# Side-chain substitutions in a minibinder against Kaistia nitrate reductase

The binder covers the edge and one face of a β-sheet in nitrate reductase from Kaistia, together with parts of the neighbouring helices and loops. The target sequence, which may represent a single domain of the protein, is: MRFLNPFAPREPAVNVEASARIKAWTRVALGLDEAARVLVHELACARPGCPPRETVVLVVPADAPPFRIALHRAMHELTEADLATAWRDRPPVEAD

The starting design is a minibinder of 66 residues: SEEEEEEEEDVIARITVYDEDGIVAELVILKNDTEEDIERKIEKLVKKFGNEYAKYIAWEIWDRLQ

Predicted complex (target, then binder):
Amino acid sequence: MRFLNPFAPREPAVNVEASARIKAWTRVALGLDEAARVLVHELACARPGCPPRETVVLVVPADAPPFRIALHRAMHELTEADLATAWRDRPPVEAD
Amino acid sequence: SEEEEEEEEDVIARITVYDEDGIVAELVILKNDTEEDIERKIEKLVKKFGNEYAKYIAWEIWDRLQ
């Protein structure tokens, strides 16, 4: 399925549901309130030599600079423990 | 007349951005996109999500399109 066909289910609701879980897990892991915005994106690369899938979680607080993590897994492969671990172990400088 | 215009070969990277309502943006990088084409696509994301977000995506894309 190509992205030009908005009627066909592509990875159907799987990634939409995964994104909702990842955002919820992120809010819990970081103690975010509803004023903070959480964005999740998946980078898929078809070229040889690229990571096949990468999930980036970006946090945009209402009154502070945004920060993010990246995981070399597809969104649907991530678990709550993965997110909690990634946020806990993230290097302080890498996040800004 | 025929370069790598196959559907899978034309798309070399896809960034799908999700928010609370589901998919809010897609950015697709094609094999033949120039640096200017890619910068233009990233500018659309900047308008939607802000400069801080777009610069991280830009660096990821450039590194992969090397």
């Amino acid at each position: 399925m190509r992205f030009l066909n908005p009627f066909a289910p592509r990875e159907p609701a799987v990634n939409v549901e995964a994104s909702a879980r990842i955002k919820a897990w992120t809010r819990v892991a970081l103690g975010l309130d509803e004023a903070a915005r959480v964005l999740v994106h998946e980078l898929a690369c078809a070229r040889p030599g690229c990571p096949p899938r990468e999930t980036v979680v970006l946090v945009v607080p209402a009154d502070a600079p945004p920060f993010r993590i990246a995981l070399h897994r597809a969104m649907h492969e991530l678990t709550e423990a993965d997110l909690a671990t990634a946020w806990r172990d993230r290097p302080p400088v890498e996040a800004d | 007349s025929e370069e790598e215009e196959e559907e899978e070969e034309d798309v070399i990277a896809r960034i799908t951005v999700y928010d609370e309502d589901g998919i809010v943006a897609e950015l697709v990088i094609l094999k033949n996109d120039t640096e200017e084409d890619i910068e233009r696509k990233i500018e659309k994301l900047v308008k939607k999500f802000g400069n801080e977000y777009a610069k991280y995506i830009a660096w990821e894309i450039w590194d992969r399109l090397q």

All structures are computed rather than measured, as is every judgement that binding strengthens, weakens or holds steady. Each variant is made from, and compared with, the working design, meaning the best design up to that point. Residues belong to the binder unless identified as the target's.

## Valine 17 to threonine and glutamate 60 to aspartate

With Thr17 and Asp60, the binder is expected to bind more tightly. In the first strand, threonine keeps valine's branched shape and its packing against target His41, and adds a hydrogen bond to that histidine, while Tyr53 loses its own. In the second helix, Glu60 lies near the like-charged target Glu54, whereas Asp60 forms a salt bridge with target Arg68. Either change could explain the gain, and both enter the working design.

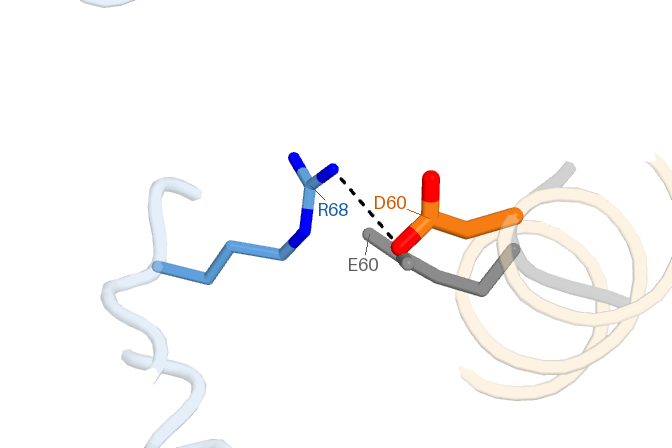
Glutamate 60 (gray) to aspartate (orange) beside target Arg68 (blue), with the old binder laid onto the new pose. These views use one predicted model apiece and draw its polar contacts as dashes; the description keeps to bonds found in a majority of the models.

## Asparagine 51 to valine and tyrosine 53 to valine

If both valines were introduced into the second helix, binding would probably be little changed. Asn51 only grazes target Arg37, and Val51 has no lasting contact. Tyr53 rests against target Leu39, Leu58 and Val60, of which Val53 reaches only the last, suggesting that the ring's wider coverage is dispensable. Neither substitution is kept.

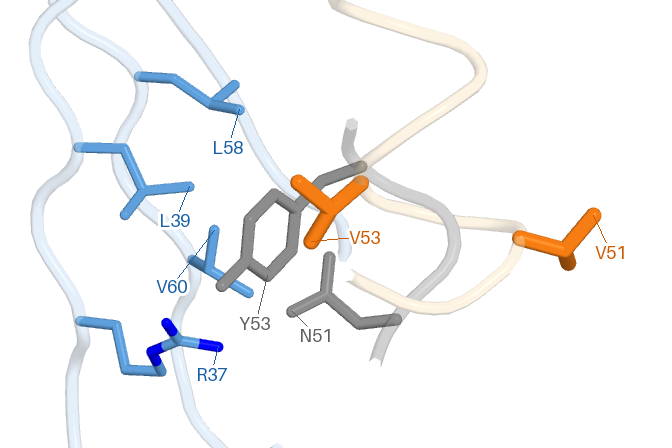
Asparagine 51 and tyrosine 53 to valine, with target Arg37, Leu39, Leu58 and Val60.

## Tyrosine 18 to methionine and isoleucine 57 to methionine

Methionine at positions 18 and 57 seems to diminish affinity. Tyr18, in the first strand, hydrogen-bonds to target Asn15 and nestles among target Asn15, Val16, Ser19 and Met75, while its backbone bonds to target Lys23 and Val40. Ile57, in the second helix, lies against target His41 and Leu58. The variant cannot be placed reliably on the target, so it is only an inference that flexible methionines fill these sites less well. The working design stands.

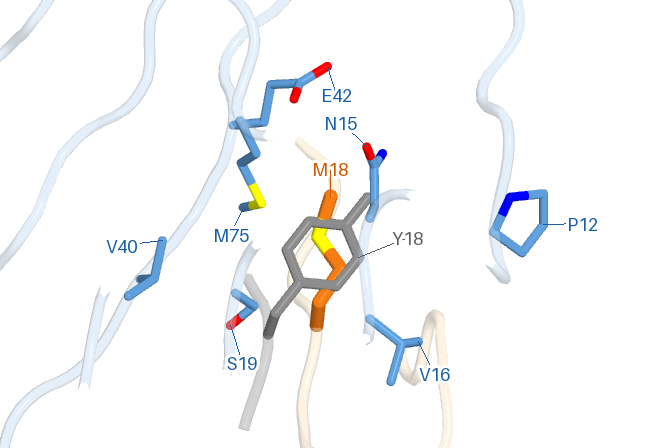
Tyrosine 18 to methionine, with target Asn15, Val16, Ser19, Val40 and Met75.

## Arginine 14 to isoleucine and valine 24 to leucine

With Ile14 and Leu24, the binder is expected to bind about as tightly. Ile14 gives up the arginine's contacts with target Phe7 but preserves the backbone hydrogen bond to target Ala44, so the main chain appears to matter most at this first-strand position. Residue 24, in the second strand, has no stable target contact in either form. Neither change is carried forward.

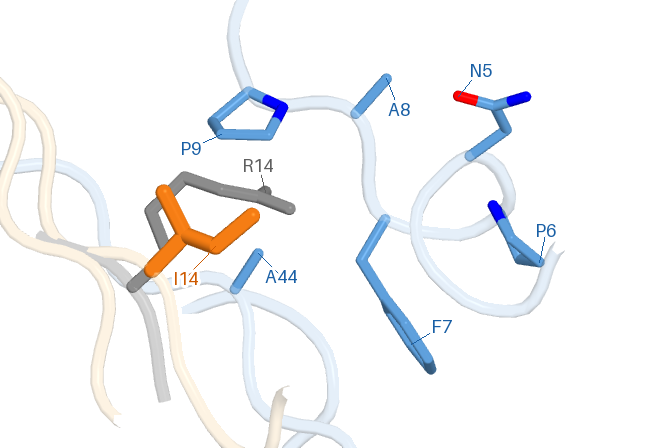
Arginine 14 to isoleucine, with target Phe7 and Ala44.

## Threonine 16 to lysine and tyrosine 18 to lysine

If lysines were placed at positions 16 and 18, binding would probably be severely compromised. Thr16 and Tyr18 pair through their backbones with target Glu42 and Val40, joining the first strand to the target's sheet. No dependable arrangement emerges for the variant. A charged chain plausibly suits the tyrosine's partly nonpolar site poorly, although Lys16 may contribute. The variant is set aside.

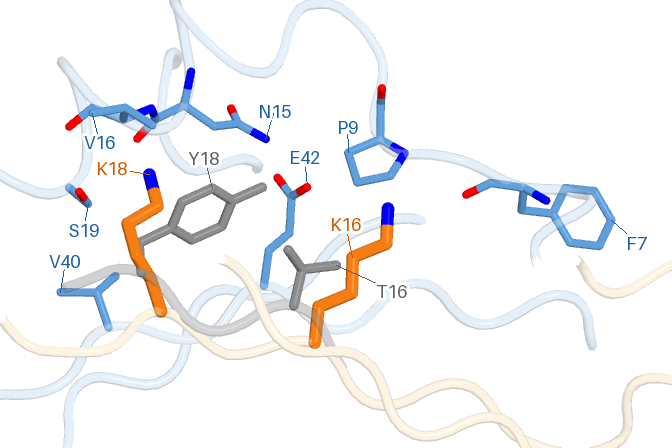
Threonine 16 and tyrosine 18 to lysine, laid onto the earlier pose, with target Asn15, Val40 and Glu42.

## Tyrosine 18 to leucine and glutamate 20 to tryptophan

Leu18 with Trp20 seems to diminish predicted affinity sharply. Leucine lacks the tyrosine's ring and hydroxyl, and tryptophan cannot reproduce the salt bridge from the loop residue Glu20 to target Arg27. The modelled complex is too uncertain to show new contacts, and either loss could be responsible. Both substitutions are discarded.

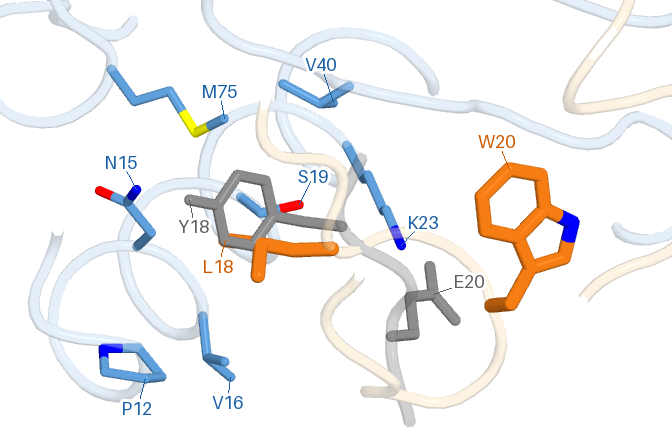
Tyrosine 18 to leucine and glutamate 20 to tryptophan, with target Asn15, Ser19, Lys23 and Met75.

## Threonine 17 to isoleucine and glutamate 39 to arginine

With Ile17 and Arg39, the binder is expected to hold the target about as well. Isoleucine still lies against target His41 but cannot hydrogen-bond to it, which suggests that packing by a β-branched side chain suffices here. Position 39, in the first helix, has no persistent target contact with either charge. The working design is unchanged.

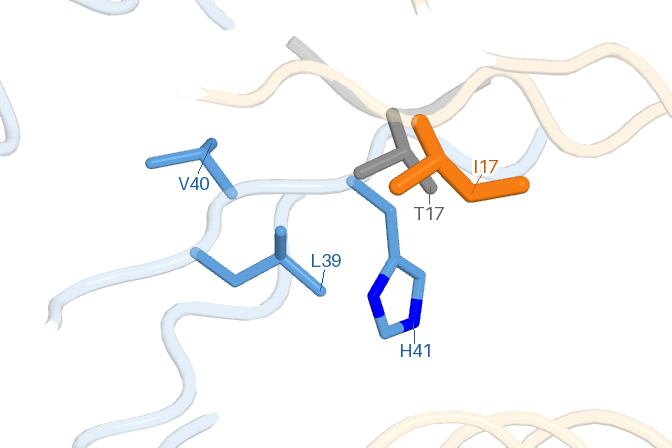
Threonine 17 to isoleucine, with target Leu39, Val40 and His41.

## Glutamate 26 to aspartate and tyrosine 53 to phenylalanine

If Asp26 and Phe53 were adopted, binding would probably be much the same. Shortening residue 26, in the second strand, removes its contact with target Pro9. Phe53 stays against target Leu39 but loses target Leu58 and Val60, again implying that this position tolerates reduced packing. Neither is retained.

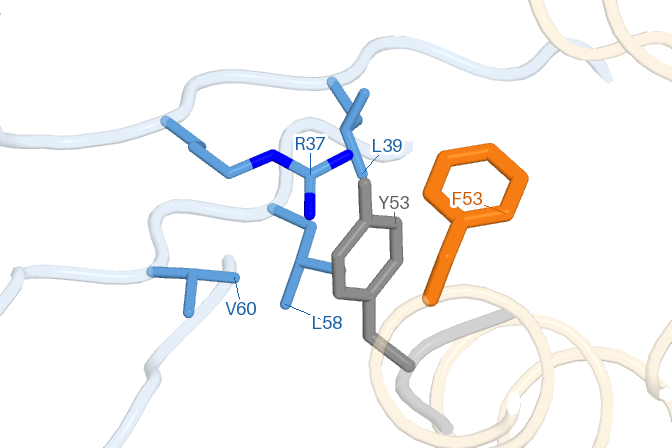
Tyrosine 53 to phenylalanine, with target Leu39, Leu58 and Val60.

## Arginine 14 to proline and glutamate 20 to alanine

Pro14 with Ala20 seems to reduce modelled affinity greatly, and the binder's placement becomes uncertain. Proline lacks an amide hydrogen and distorts strands, so it may break the pairing with target Ala44 that arginine and isoleucine both support. Alanine also removes the charge that engages target Arg27, so the cause remains unresolved. The variant is dropped.

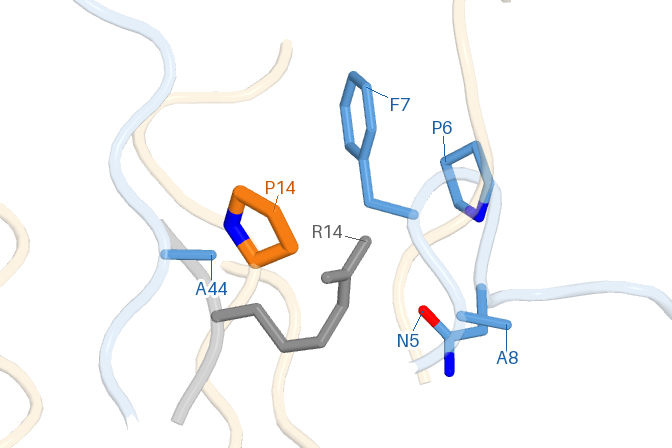
Arginine 14 to proline, laid onto the earlier pose, with target Phe7 and Ala44.

## Glutamate 20 to aspartate and tryptophan 59 to arginine

With Asp20 and Arg59, tighter binding is expected. The shorter acid keeps the salt bridge to target Arg27, and also settles against target Arg37 and hydrogen-bonds to the backbone of target Val38. In the second helix, Trp59 has no regular partner, Arg59 merely brushes target Asp96, and Asp60 gains packing against target His41. The contacts point to Asp20 without isolating it, and both substitutions join the working design.

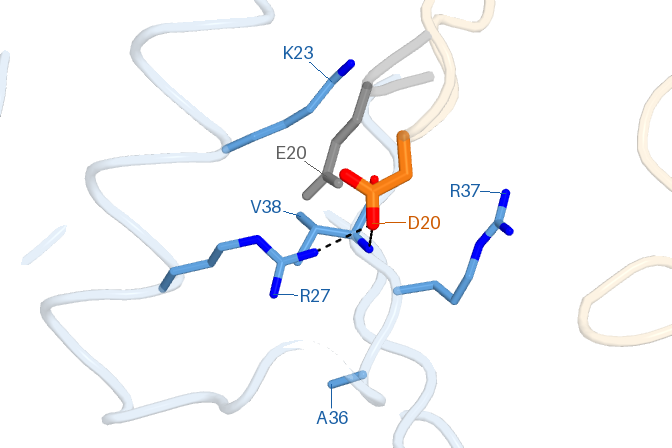
Glutamate 20 to aspartate, the old binder laid onto the new pose, with target Arg27, Arg37 and Val38.

## Isoleucine 15 to methionine and asparagine 32 to lysine

If Met15 and Lys32 were introduced together, binding would probably be compromised. In the first strand, Ile15 touches target Leu43, and Met15 reaches target His41 as well. Loop residue 32 has no lasting contact in either form. The cost may arise elsewhere, since Asp20 loses its hold on target Arg37 and Val38, and Asp60 loses a hydrogen bond to target His41. This pair is not adopted.

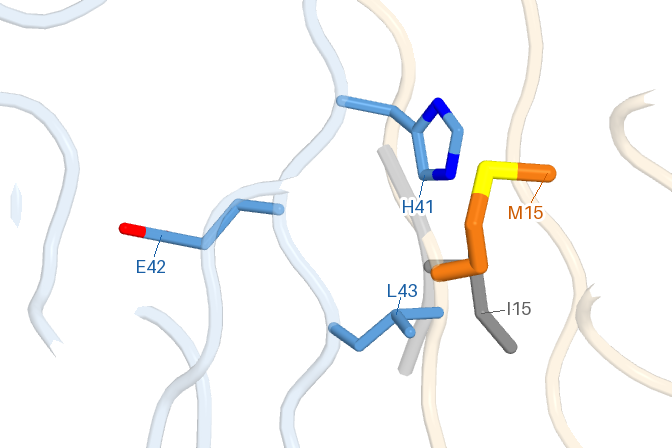
Isoleucine 15 to methionine, with target His41, Glu42 and Leu43.

## Aspartate 63 to arginine and arginine 64 to valine

Arg63 with Val64 seems to leave affinity intact. The salt bridge to target Glu54 passes along the second helix from position 64 to 63, while valine keeps the contact with target Leu43 and adds target Cys45. However, Arg63 brings a like charge near target Arg68, which Asp63 scarcely reaches. Gains and costs may cancel, and the working design stays as it is.

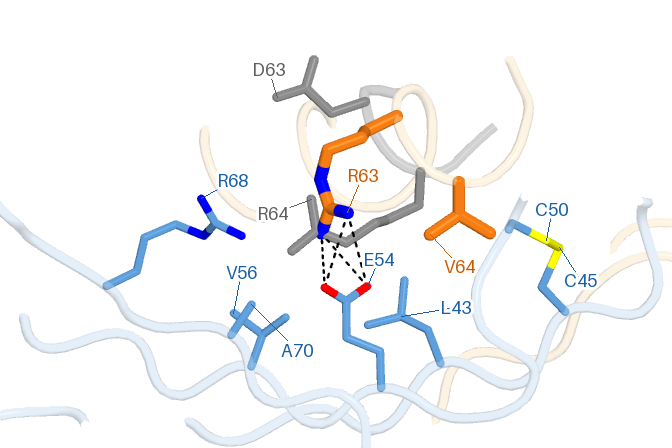
Aspartate 63 to arginine and arginine 64 to valine, with target Leu43, Cys45, Glu54 and Arg68.

## Glutamate 6 to tyrosine, alanine 25 to glycine, aspartate 63 to arginine and arginine 64 to valine

With Tyr6, Gly25, Arg63 and Val64, the binder is expected to bind more tightly. Arg63 again takes over the bridge to target Glu54, close to target Arg68. Val64 meets target Leu43, and its backbone bonds to target Arg47. Comparison with the preceding variant implicates Tyr6 in a loop, Gly25 in the second strand, or both. Neither position steadily touches the target before or after, so the contacts do not readily explain the gain. All four are carried forward.

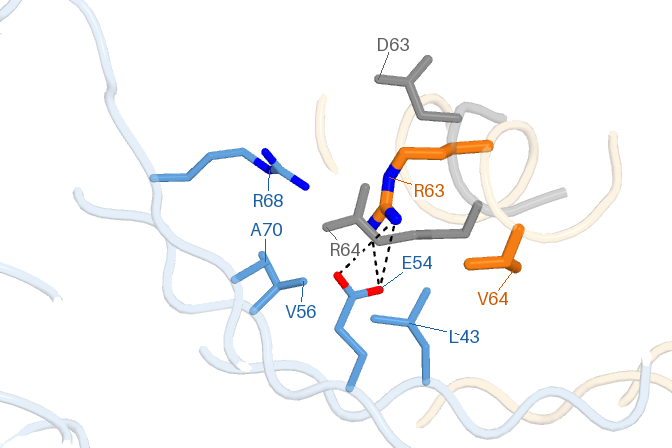
Aspartate 63 to arginine and arginine 64 to valine, with target Leu43, Glu54 and Arg68.

## Glutamate 8 to serine and aspartate 19 to isoleucine

If Ser8 and Ile19 were introduced, binding would probably weaken. Serine loses the hydrogen bond and packing that the loop residue Glu8 makes with target Asn5. At the end of the first strand, Ile19 keeps the backbone bond to target Lys23 and gains target Leu39, but neighbouring Asp20 disengages from target Arg27, Arg37 and Val38. These losses may outweigh the added nonpolar contact, and neither substitution is kept.

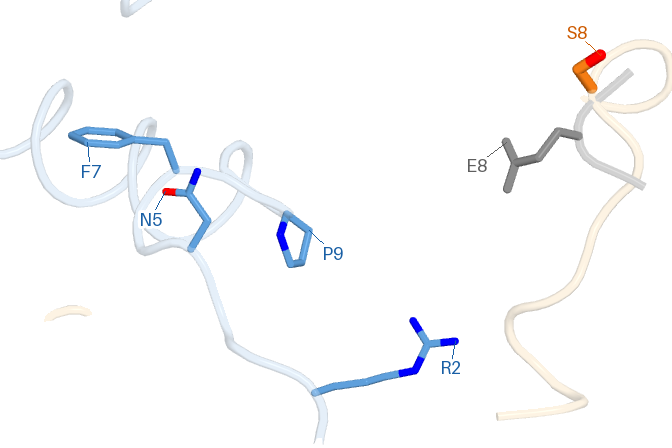
Glutamate 8 to serine, with target Arg2, Asn5, Phe7 and Pro9.

## Glutamate 8 to glutamine and valine 64 to leucine

Gln8 with Leu64 seems to preserve affinity. Glutamine stays against target Asn5 without the hydrogen bond. Leucine touches target Cys45 as well as Leu43 but lacks the backbone bond to target Arg47, and Asp60 ceases to pack against target His41. These small exchanges apparently balance, and the working design is unaltered.

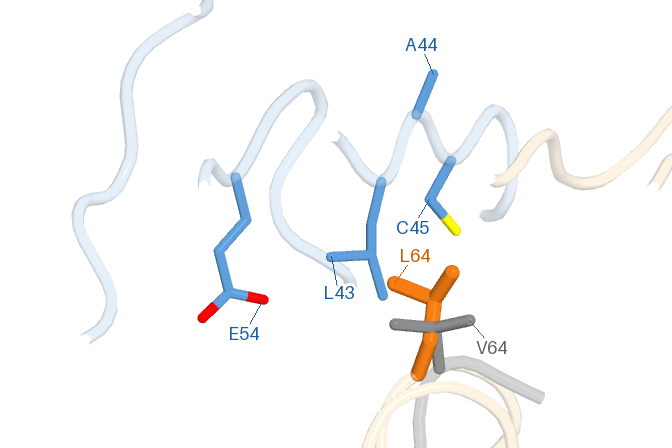
Valine 64 to leucine, with target Leu43, Cys45 and Glu54.

## Isoleucine 15 to methionine and aspartate 60 to glutamate

With Met15 and Glu60, the binder is expected to bind far more tightly. Methionine again extends the contact from target Leu43 to target His41. Glu60 retains the aspartate's contacts with target Val56 and Arg68 but releases that histidine, to which Thr17 regains a hydrogen bond.

Met15 earlier accompanies a predicted loss, and the removal of Glu60 a predicted gain, so context appears to matter. Methionine may fit beside the histidine better once residue 60 withdraws, although other differences between these designs could contribute. Both substitutions enter the working design.

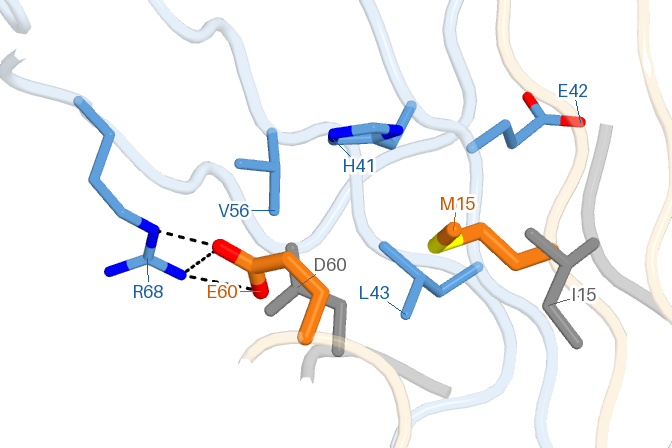
Isoleucine 15 to methionine and aspartate 60 to glutamate, with target His41, Leu43, Val56 and Arg68.

## Glutamate 9 to tyrosine and threonine 16 to asparagine

If Tyr9 and Asn16 were introduced, binding would probably be greatly impaired. Loop residue 9 goes from no stable contact to a glancing one with target Asn5, and Asn16 keeps the backbone bond to target Glu42. Nearby, Thr17 loses its hydrogen bond to target His41, Asp19 leaves target Leu39, and Asp20 trades target Arg27 for Lys23. New contacts from Tyr53 and Tyr56 to target Leu58 and Pro66 apparently do not compensate. Asparagine favors strands less than threonine does, which might unsettle this segment. Neither change is kept.

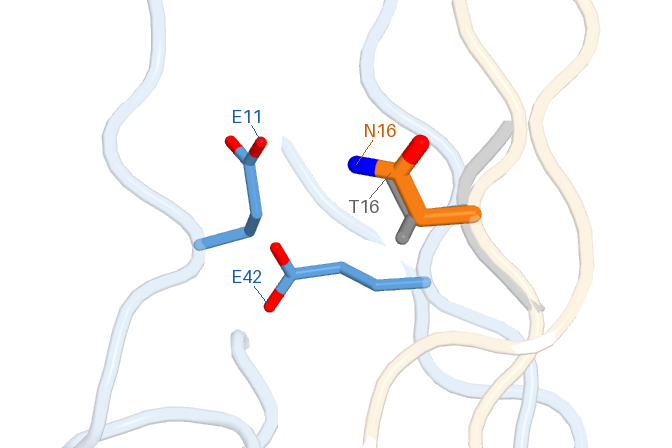
Threonine 16 to asparagine, with target Glu11 and Glu42.

## The resulting design and the target's preferences

The best design overall is the one that introduces Met15 alongside the restored Glu60, and it is predicted to bind far more tightly than the start. It also carries Tyr6, Thr17, Asp20, Gly25, Arg59, Arg63 and Val64: SEEEEYEEEDVIARMTTYDDDGIVGELVILKNDTEEDIERKIEKLVKKFGNEYAKYIAREIWRVLQ

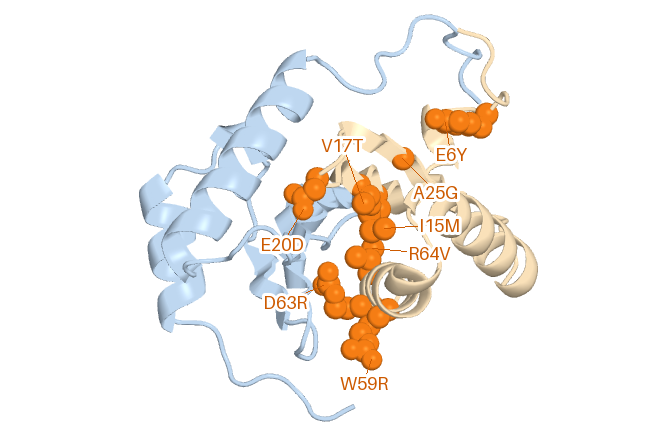
The final complex, with the target pale blue, the binder pale orange and side chains that differ from the start as orange spheres.

The predictions favor a binder that extends the target's sheet, with the backbones of residues 12, 14, 16 and 18 paired to target Ala46, Ala44, Glu42 and Val40. Along this strand they favor threonine at 16, a β-branched residue at 17 against target His41, and tyrosine at 18 among target Asn15, Ser19 and Met75. Methionine at 15, spanning target His41 and Leu43, is favored in company with Glu60.

In the following loop, they favor a short acid at 20, facing target Arg27 and Arg37. The second helix covers the sheet's face, with an acid at 60 for target Arg68, an arginine at 63 or 64 for target Glu54, and packing from residue 64 on target Leu43. Position 53 accepts tyrosine, phenylalanine or valine, and position 14 accepts arginine or isoleucine.

The predictions argue against proline within the pairing strand, replacement of Thr16 or Tyr18, and changes that remove or displace the acid at 20. Because the substitutions are always made in combination, each of these single-position preferences remains an inference.